Student: The target is the ribonuclease P protein component from Clostridiales Family XVII. Incertae Sedis.

Target sequence: MAQFQRLKRRADFGRVFRFGRTVGDRYMVLFILSNDGVASRIGFTTQRSAGSAVKRNRIRRRLRALFSLFAENVTPCGDLIILGKKPVLTEDWDRLVHSLHKLLVRAGCLKKQL

Starting nanobody, numbered sequentially along the chain: QVQLVESGGALVQPGGSLRLSCAASGFISEILIERWYRQAPGKEREWVAGIVKLIDYISYEDSVKGRFTISRDDARNTVYLQMNSLKPEDTAVYYCAKLMFPGGDDLYDYWGQGTQVTVSS

In silico complex, binder last:
């Protein structure tokens, strides 16, 4: 089974923001920093201008739920941060699922279905 | 068609200062990330400084902290690198890179062609 640990330390987020490669669209930006594929860690954040703390927490909850749909199919790709933009707050669920799927494939973090 | 153009590179003496500029031209709907890199002769390109605009995060490589300052002019889609207290080891070609929407739904990475900075007595 795929195992993901949570990124928790601010220094770890900082390293990923500084050195990580990126893919993104209007809904979200993925930051990926390779760590030789031993273990994957996942972090969630939001754009600063997304609104109140309540709105930003809701975006984070939606991002966690979205990622959980893919977690078993995500290949080891190192440290992954998903940054949610304001439209994640209200956008249709199926559109967000399509967005994350596309971005994970583009990032090389999701296997194509055989 | 989006293009990035660096400028401001020059020959300076140790202890001197330079300000690099990187302007983006063409249609751009949103710039999300801006970074400066440098590559000295015979060495790998290294990250120098960056801005992640979505979270107001600015960071620097350790050897340039306190000497270099990254900033931007939103109206002109231009990012700057103010370089003070220059040392011979800062000699390199400096590149800017921007992650941005040129229009449409997807982000792209764009790179400039580089500007030469030479620090020598």
């Amino acid at each position: 089974m795929a195992q993901f640990q949570r990124l928790k330390r601010r220094a770890d987020f900082g390293r990923v923001f500084r050195f990580g490669r990126t893919v993104g669209d209007r809904y979200m930006v993925l930051f990926i920093l390779s760590n030789d594929g031993v273990a994957s860690r996942i972090g969630f954040t939001t754009q600063r201008s997304a609104g109140s703390a309540v709105k930003r927490n809701r975006i984070r909850r939606r991002l966690r739920a979205l990622f959980s749909l893919f977690a078993e199919n995500v290949t080891p790709c190192g440290d992954l941060i998903i940054l949610g933009k304001k439209p994640v707050l209200t956008e249709d669920w199926d559109r967000l699922v399509h967005s994350l799927h596309k971005l994970l494939v583009r990032a090389g973090c999701l296997k194509k279905q055989l | 068609q989006v293009q990035l153009v660096e400028s401001g590179g020059a020959l300076v003496q140790p202890g001197g200062s330079l300000r690099l500029s990187c302007a983006a031209s063409g249609f751009i709907s949103e710039i999300l990330i801006e970074r400066w890199y440098r590559q000295a002769p015979g060495k790998e390109r290294e990250w120098v400084a960056g801005i992640v605009k979505l979270i107001d995060y600015i960071s620097y490589e350790d050897s340039v902290k306190g000497r270099f300052t990254i900033s931007r002019d939103d109206a002109r889609n231009t990012v700057y690198l103010q370089m003070n207290s220059l040392k011979p080891e800062d000699t390199a070609v400096y590149y800017c890179a921007k992650l941005m929407f040129p229009g449409g739904d997807d982000l792209y990475d764009y790179w400039g062609q580089g500007t030469q900075v030479t620090v020598s007595s």

None of these binders has been made or tested, so every structure and binding effect is a prediction.

Tell me whether the Val52Asn variant is predicted to gain or lose affinity.

Tutor: It is predicted to lose affinity. Val52 in CDR2 only grazes the target's Phe17 and Phe31, yet with asparagine no reliable binding mode emerges. A polar amide probably sits poorly beside those rings.

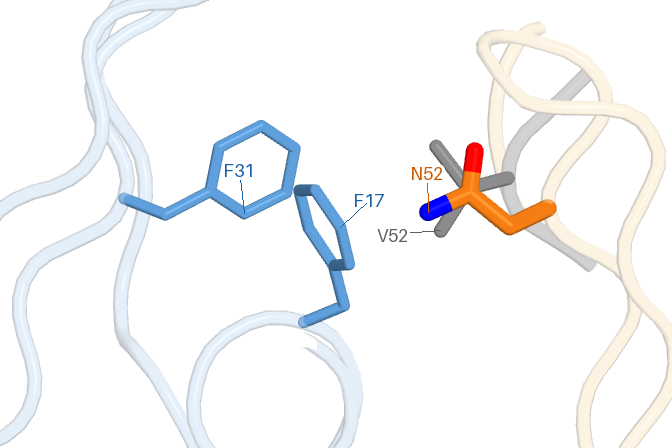
Val52Asn near target Phe17 and Phe31, with the old side chain gray, the new one orange and target residues blue. In every panel, a dashed line is a polar contact in that particular model; the discussion ignores those that don't recur across predictions.

Student: Is it true that Glu34Ser/Ile55Thr/Asp106Glu would leave predicted binding unaffected?

Tutor: No, it is expected to drop. Glu34 in CDR1 has no stable contact, Ile55 in CDR2 rests against target Phe17 and Leu83, and Asp106 in CDR3 forms salt bridges with target Lys102 and Arg106. Threonine may be too polar for that hydrophobic patch, but the variant's placement is uncertain and no change is isolated.

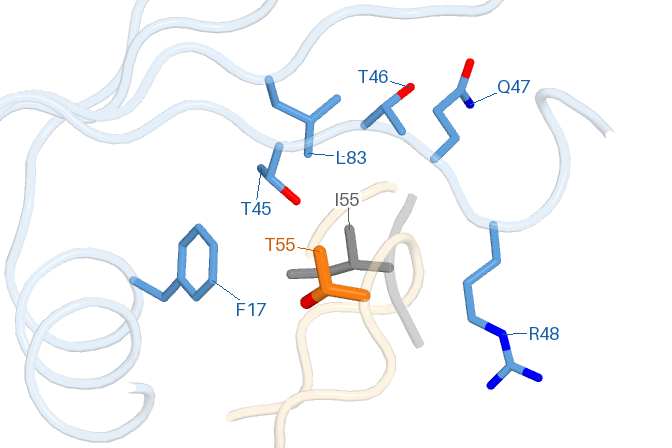
Ile55Thr, with target Phe17, Arg48 and Leu83.

Student: Is Leu54Ile bad news for predicted binding?

Tutor: No, the prediction is neutral, so the starting sequence remains the working design. In CDR2, both isomers lie against target Gln47, Leu83 and Lys85 and make a backbone hydrogen bond with Arg48. The site seems to tolerate different branching at this size.

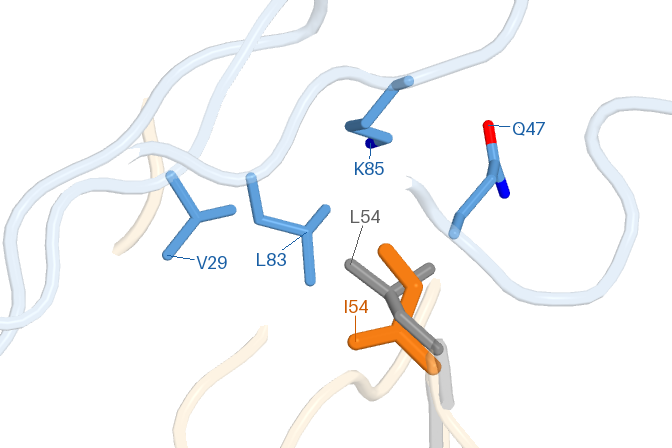
Leu54Ile, with target Gln47, Leu83 and Lys85.

Student: Should we expect Met100Ile to bind worse than the working design?

Tutor: No, it is predicted to bind about the same, and methionine stays. Neither side chain at this CDR3 position holds on to the target, which may be why the swap matters little.

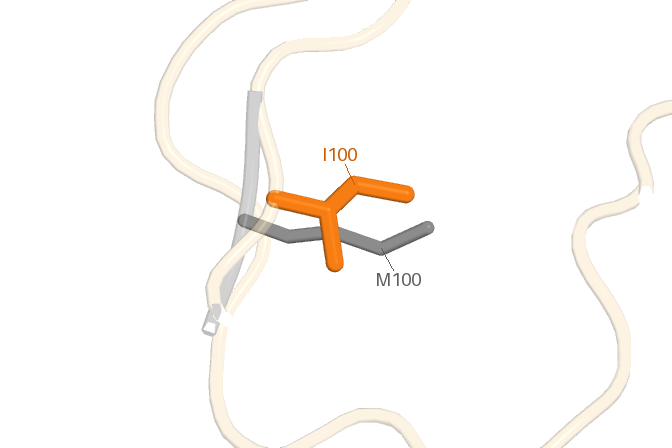
Met100Ile, with no target residue close enough to show.

Student: Does Asp106Thr enhance predicted binding?

Tutor: Yes, predicted binding improves, and this becomes the working design. The salt bridges to target Lys102 and Arg106 disappear and threonine makes no lasting contact, so the contacts don't explain the gain. In general, exposed salt bridges can be worth little, because both charges already interact well with water.

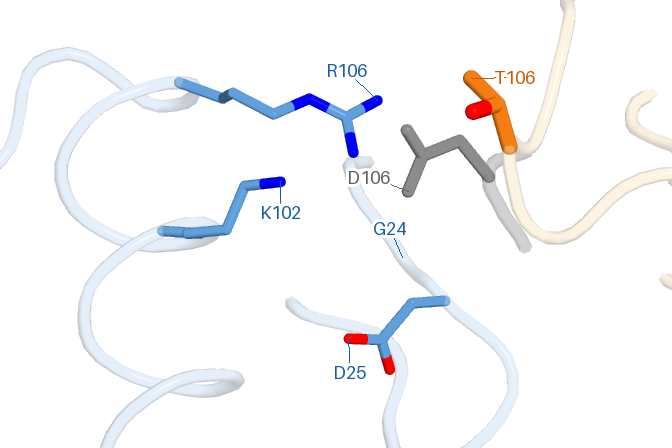
Asp106Thr, with target Asp25, Lys102 and Arg106.

Student: Good or bad for predicted binding: Ile33Val/Arg35Ser/Phe101Arg?

Tutor: Very bad, by the prediction, with no convincing complex. In CDR1, Ile33 leans on target Phe31 and Arg35 hydrogen-bonds to the backbone of target Phe17, while Phe101 in CDR3 meets target Asp25. The shorter valine and serine may fall short of their partners, though losing the aromatic ring could also matter.

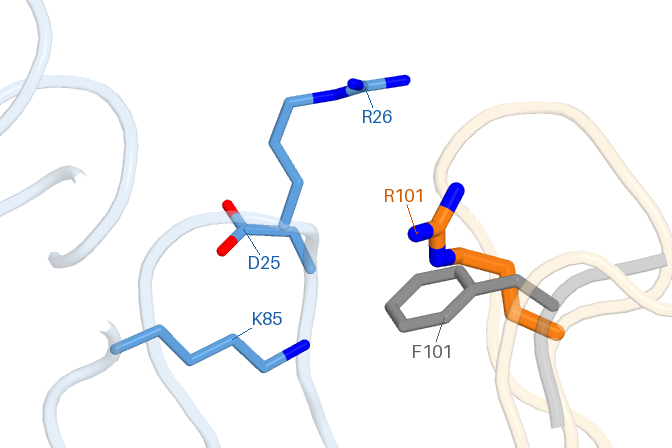
Phe101Arg, with target Asp25, Arg26 and Lys85.

Student: Tell me whether Gly104Glu gains or loses predicted affinity.

Tutor: It loses predicted affinity. Neither residue at this CDR3 position steadily touches the target, so contacts offer no explanation. The loop may need glycine's flexibility or tolerate the added charge poorly.

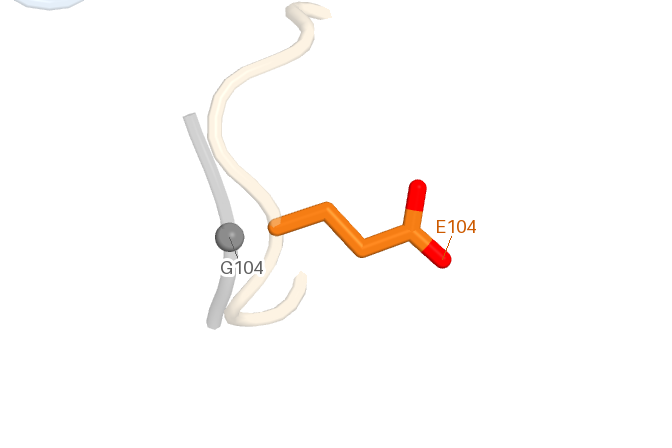
Gly104Glu, with no target residue near enough to draw.

Student: Would Arg35Tyr/Ile55Leu/Thr106Arg leave predicted binding unaffected?

Tutor: No, it is expected to drop sharply, and the binder cannot be placed reliably. The variant replaces both Arg35, which bonds to the backbone of target Phe17, and Ile55, which presses against that residue. It also puts a positive charge where aspartate once paired with target Lys102 and Arg106. Any of these could contribute.

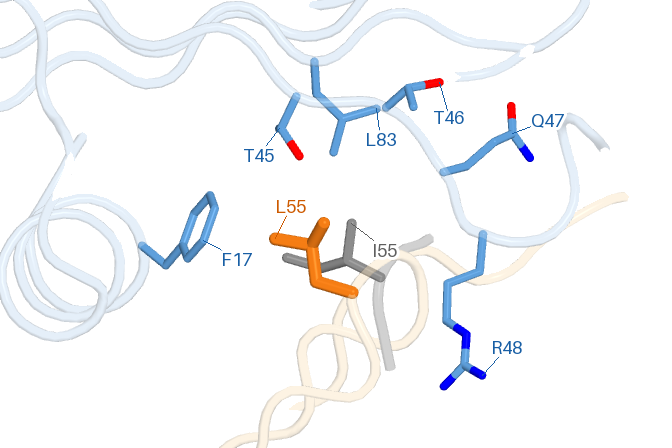
Ile55Leu, with target Phe17, Arg48 and Leu83.

Student: Is Ile33Gln bad news in the predictions?

Tutor: Yes, predicted binding suffers greatly. Ile33 sits against target Phe31, and with glutamine there is no dependable complex. As a lone change, it suggests that this aromatic patch needs a nonpolar partner.

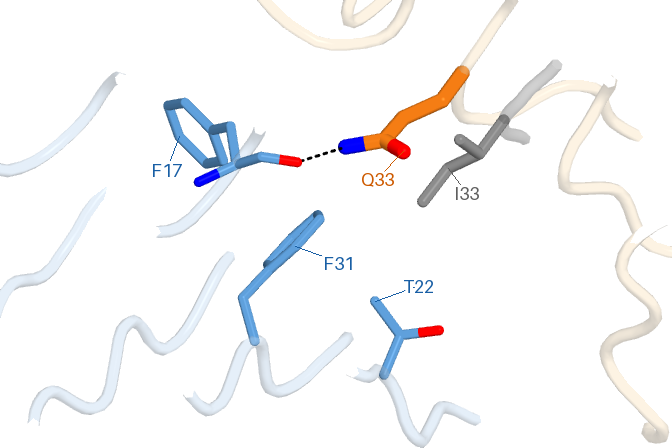
Ile33Gln, with target Phe17, Thr22 and Phe31.

Student: Should we expect Leu54Val/Ser59Ala/Thr106Ser to bind worse than the working design?

Tutor: Yes, it is predicted to be far worse, with no clear binding mode. Leu54 touches target Gln47, Leu83 and Lys85, Ser59 in CDR2 touches target Arg18, and Thr106 has no regular partner. Trimming the first two may loosen the fit, but their effects cannot be separated here.

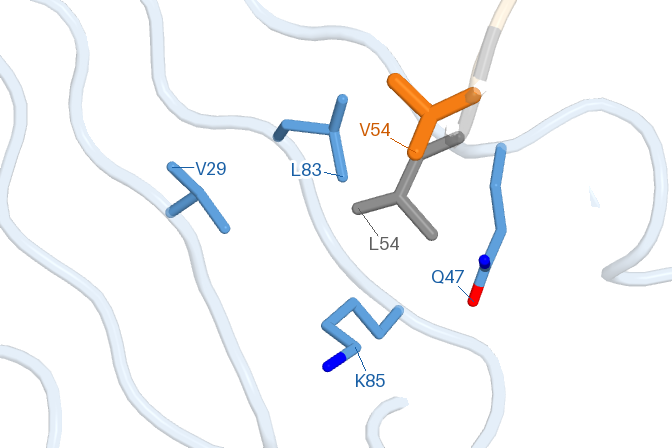
Leu54Val, with target Gln47, Leu83 and Lys85.

Student: Does Asp56Thr enhance modelled binding?

Tutor: No, it greatly reduces modelled binding and leaves the placement uncertain. Asp56 in CDR2 only brushes target Arg48, which hardly explains so large a loss. Attraction between their opposite charges may matter more than that light contact suggests.

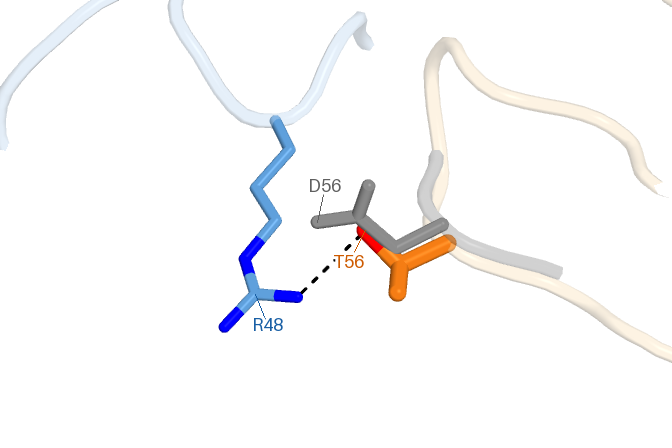
Asp56Thr, with target Arg48.

Student: Good or bad for predicted binding: Arg35Trp/Leu54Glu/Ile55Trp?

Tutor: The prediction is very bad, with no credible complex. Bulky rings replace two residues that engage target Phe17, and a carboxylate replaces the leucine beside target Leu83. Crowding and burial of a charge are both plausible causes, even with target Lys85 nearby.

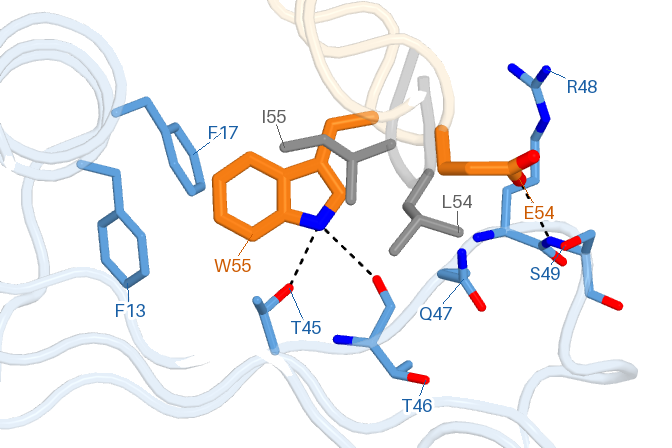
Ile55Trp and Leu54Glu, with target Phe17, Gln47 and Arg48.

Student: Tell me whether Leu54Val/Leu99Phe/Leu107Gly gains or loses predicted affinity.

Tutor: It gains predicted affinity, and all three changes enter the working design. Val54 keeps the backbone bond to target Arg48 but no longer reaches Lys85. In CDR3, Phe99 lies on target Thr22 as leucine did. Gly107 trades packing against target Gly24 for a backbone hydrogen bond with it, and binder Asp105 gains one with target Arg26. CDR3 may fit the target's strand better, though no single change can take the credit.

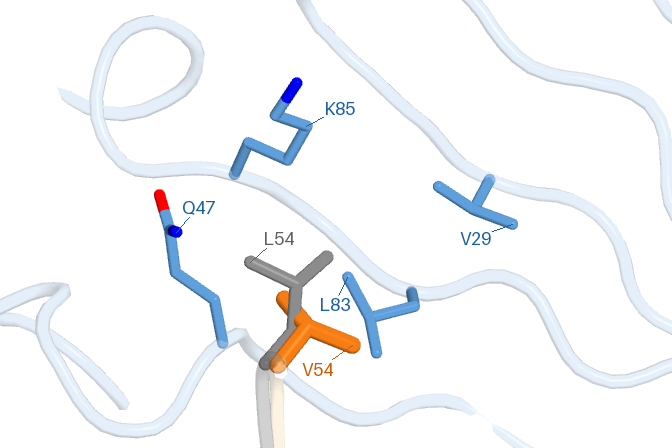
Leu54Val, with target Val29, Gln47, Leu83 and Lys85.

Student: Is it true that Val54Leu/Tyr57Phe/Gly107Leu would leave predicted binding unaffected?

Tutor: No, it is expected to drop. Leu54 regains target Lys85, Phe57 in CDR2 adds target Arg18 to tyrosine's contacts with Gly14 and Phe17, and Leu107 rests on target Gly24 while keeping the backbone bond. However, binder Asp105 loses its backbone bond with target Arg26. Extra packing evidently need not help.

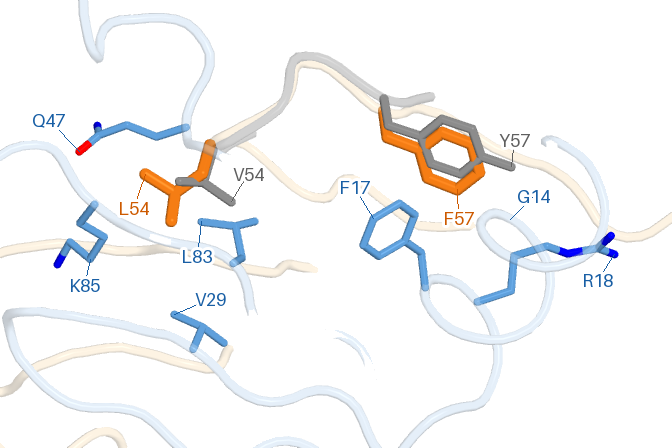
Val54Leu and Tyr57Phe, with target Gly14, Phe17, Arg18, Leu83 and Lys85.

Student: Is Gly107Leu alone bad news for predicted binding?

Tutor: Yes, predicted binding suffers, so glycine stays. Leucine keeps the backbone bond to target Gly24, and both it and binder Phe101 add packing there, but the bond from binder Asp105 to target Arg26 is again lost. Glycine may let the loop settle more comfortably along the strand.

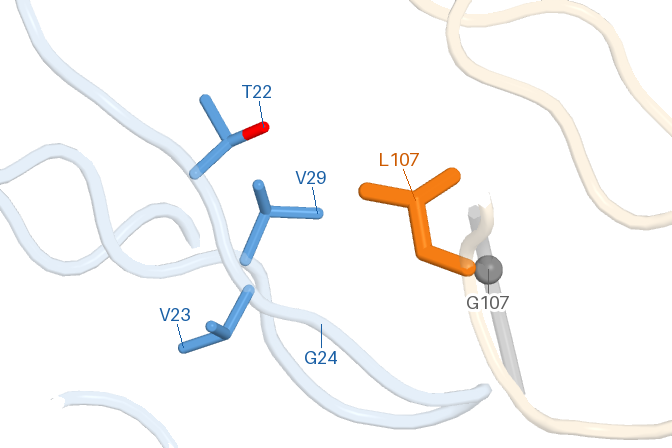
Gly107Leu, with target Thr22, Val23 and Gly24.

Student: Should we expect Val54Leu alone to bind worse than the working design?

Tutor: No, it is predicted to bind far better, and it is carried forward. Leucine restores the contact with target Lys85, and binder Ile33 picks up target Thr22. Leucine and isoleucine both reach Lys85 and fared alike earlier, so valine is probably too short. The earlier triple change thus seems to have improved despite its valine.

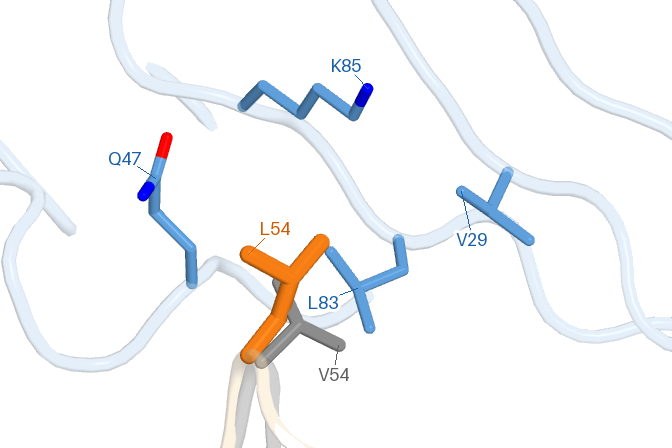
Val54Leu, with target Gln47, Leu83 and Lys85.

Student: Does Tyr57Phe/Ile58Lys/Gly104Glu enhance predicted binding?

Tutor: No, predicted binding falls steeply. Phe57 keeps target Phe17 and adds Gly14 and Arg18, while binder positions 58, in CDR2, and 104 have no stable contact before or after. The contacts don't account for the loss. Gly104Glu was unfavorable alone and may contribute again.

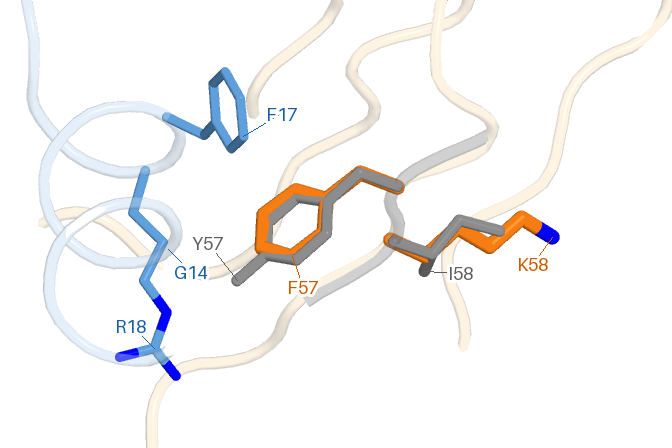
Tyr57Phe and Ile58Lys, with target Gly14, Phe17 and Arg18.

Student: Good or bad for predicted binding: Phe99Lys?

Tutor: Very bad, as computed. Phe99 covers target Thr22 and Val23. Lysine still touches Thr22 and adds a hydrogen bond to it, but gives up Val23, and binder Gly107 loses its backbone bond with target Gly24. A hydrophobic residue here probably helps seat CDR3 against the strand.

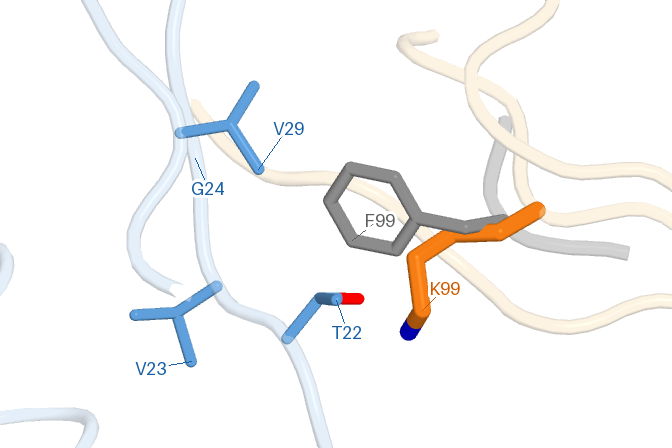
Phe99Lys, with target Thr22, Val23 and Gly24.

Student: Which design comes out best overall?

Tutor: The one carrying Leu99Phe/Asp106Thr/Leu107Gly, with the original Leu54 restored. It is predicted to bind far better than the start, and its interface is modelled with confidence.

Final sequence: QVQLVESGGALVQPGGSLRLSCAASGFISEILIERWYRQAPGKEREWVAGIVKLIDYISYEDSVKGRFTISRDDARNTVYLQMNSLKPEDTAVYYCAKFMFPGGDTGYDYWGQGTQVTVSS

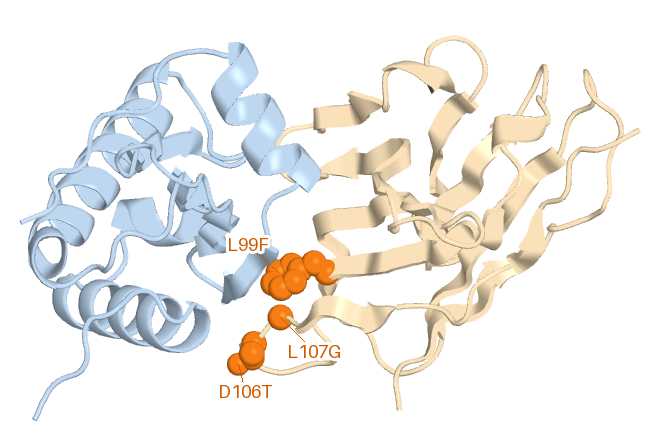
The final complex, with the target pale blue, the binder pale orange and the changes Leu99Phe/Asp106Thr/Leu107Gly as orange spheres.

Student: What does this target want from a binder?

Tutor: The predictions favor hydrophobic cover for the target's aromatic residues: Ile33 and Val52 against Phe31, and Ile55 and Tyr57 against Phe17. At binder position 54 they favor a leucine-sized nonpolar side chain spanning target Gln47, Leu83 and Lys85, with its backbone bonded to Arg48.

Around that core, the best design has Arg35 hydrogen-bonding to the target backbone at Phe17, Arg18 and Gly20, and framework Trp47 lying on target Arg18 and Phe19. Asp56 and Glu30 form salt bridges with target Arg48 and Lys85, respectively. Of these four binder residues, only Asp56 is changed on its own, and the prediction strongly favors keeping it.

In CDR3, the predictions favor a hydrophobic residue at 99 over target Thr22 and Val23, glycine at 107 beside target Gly24, and threonine over aspartate at 106. They disfavor polar amides at 33 or 52, valine at 54, lysine at 99 and glutamate at 104. An added contact or salt bridge is not, by itself, a reason to expect tighter binding.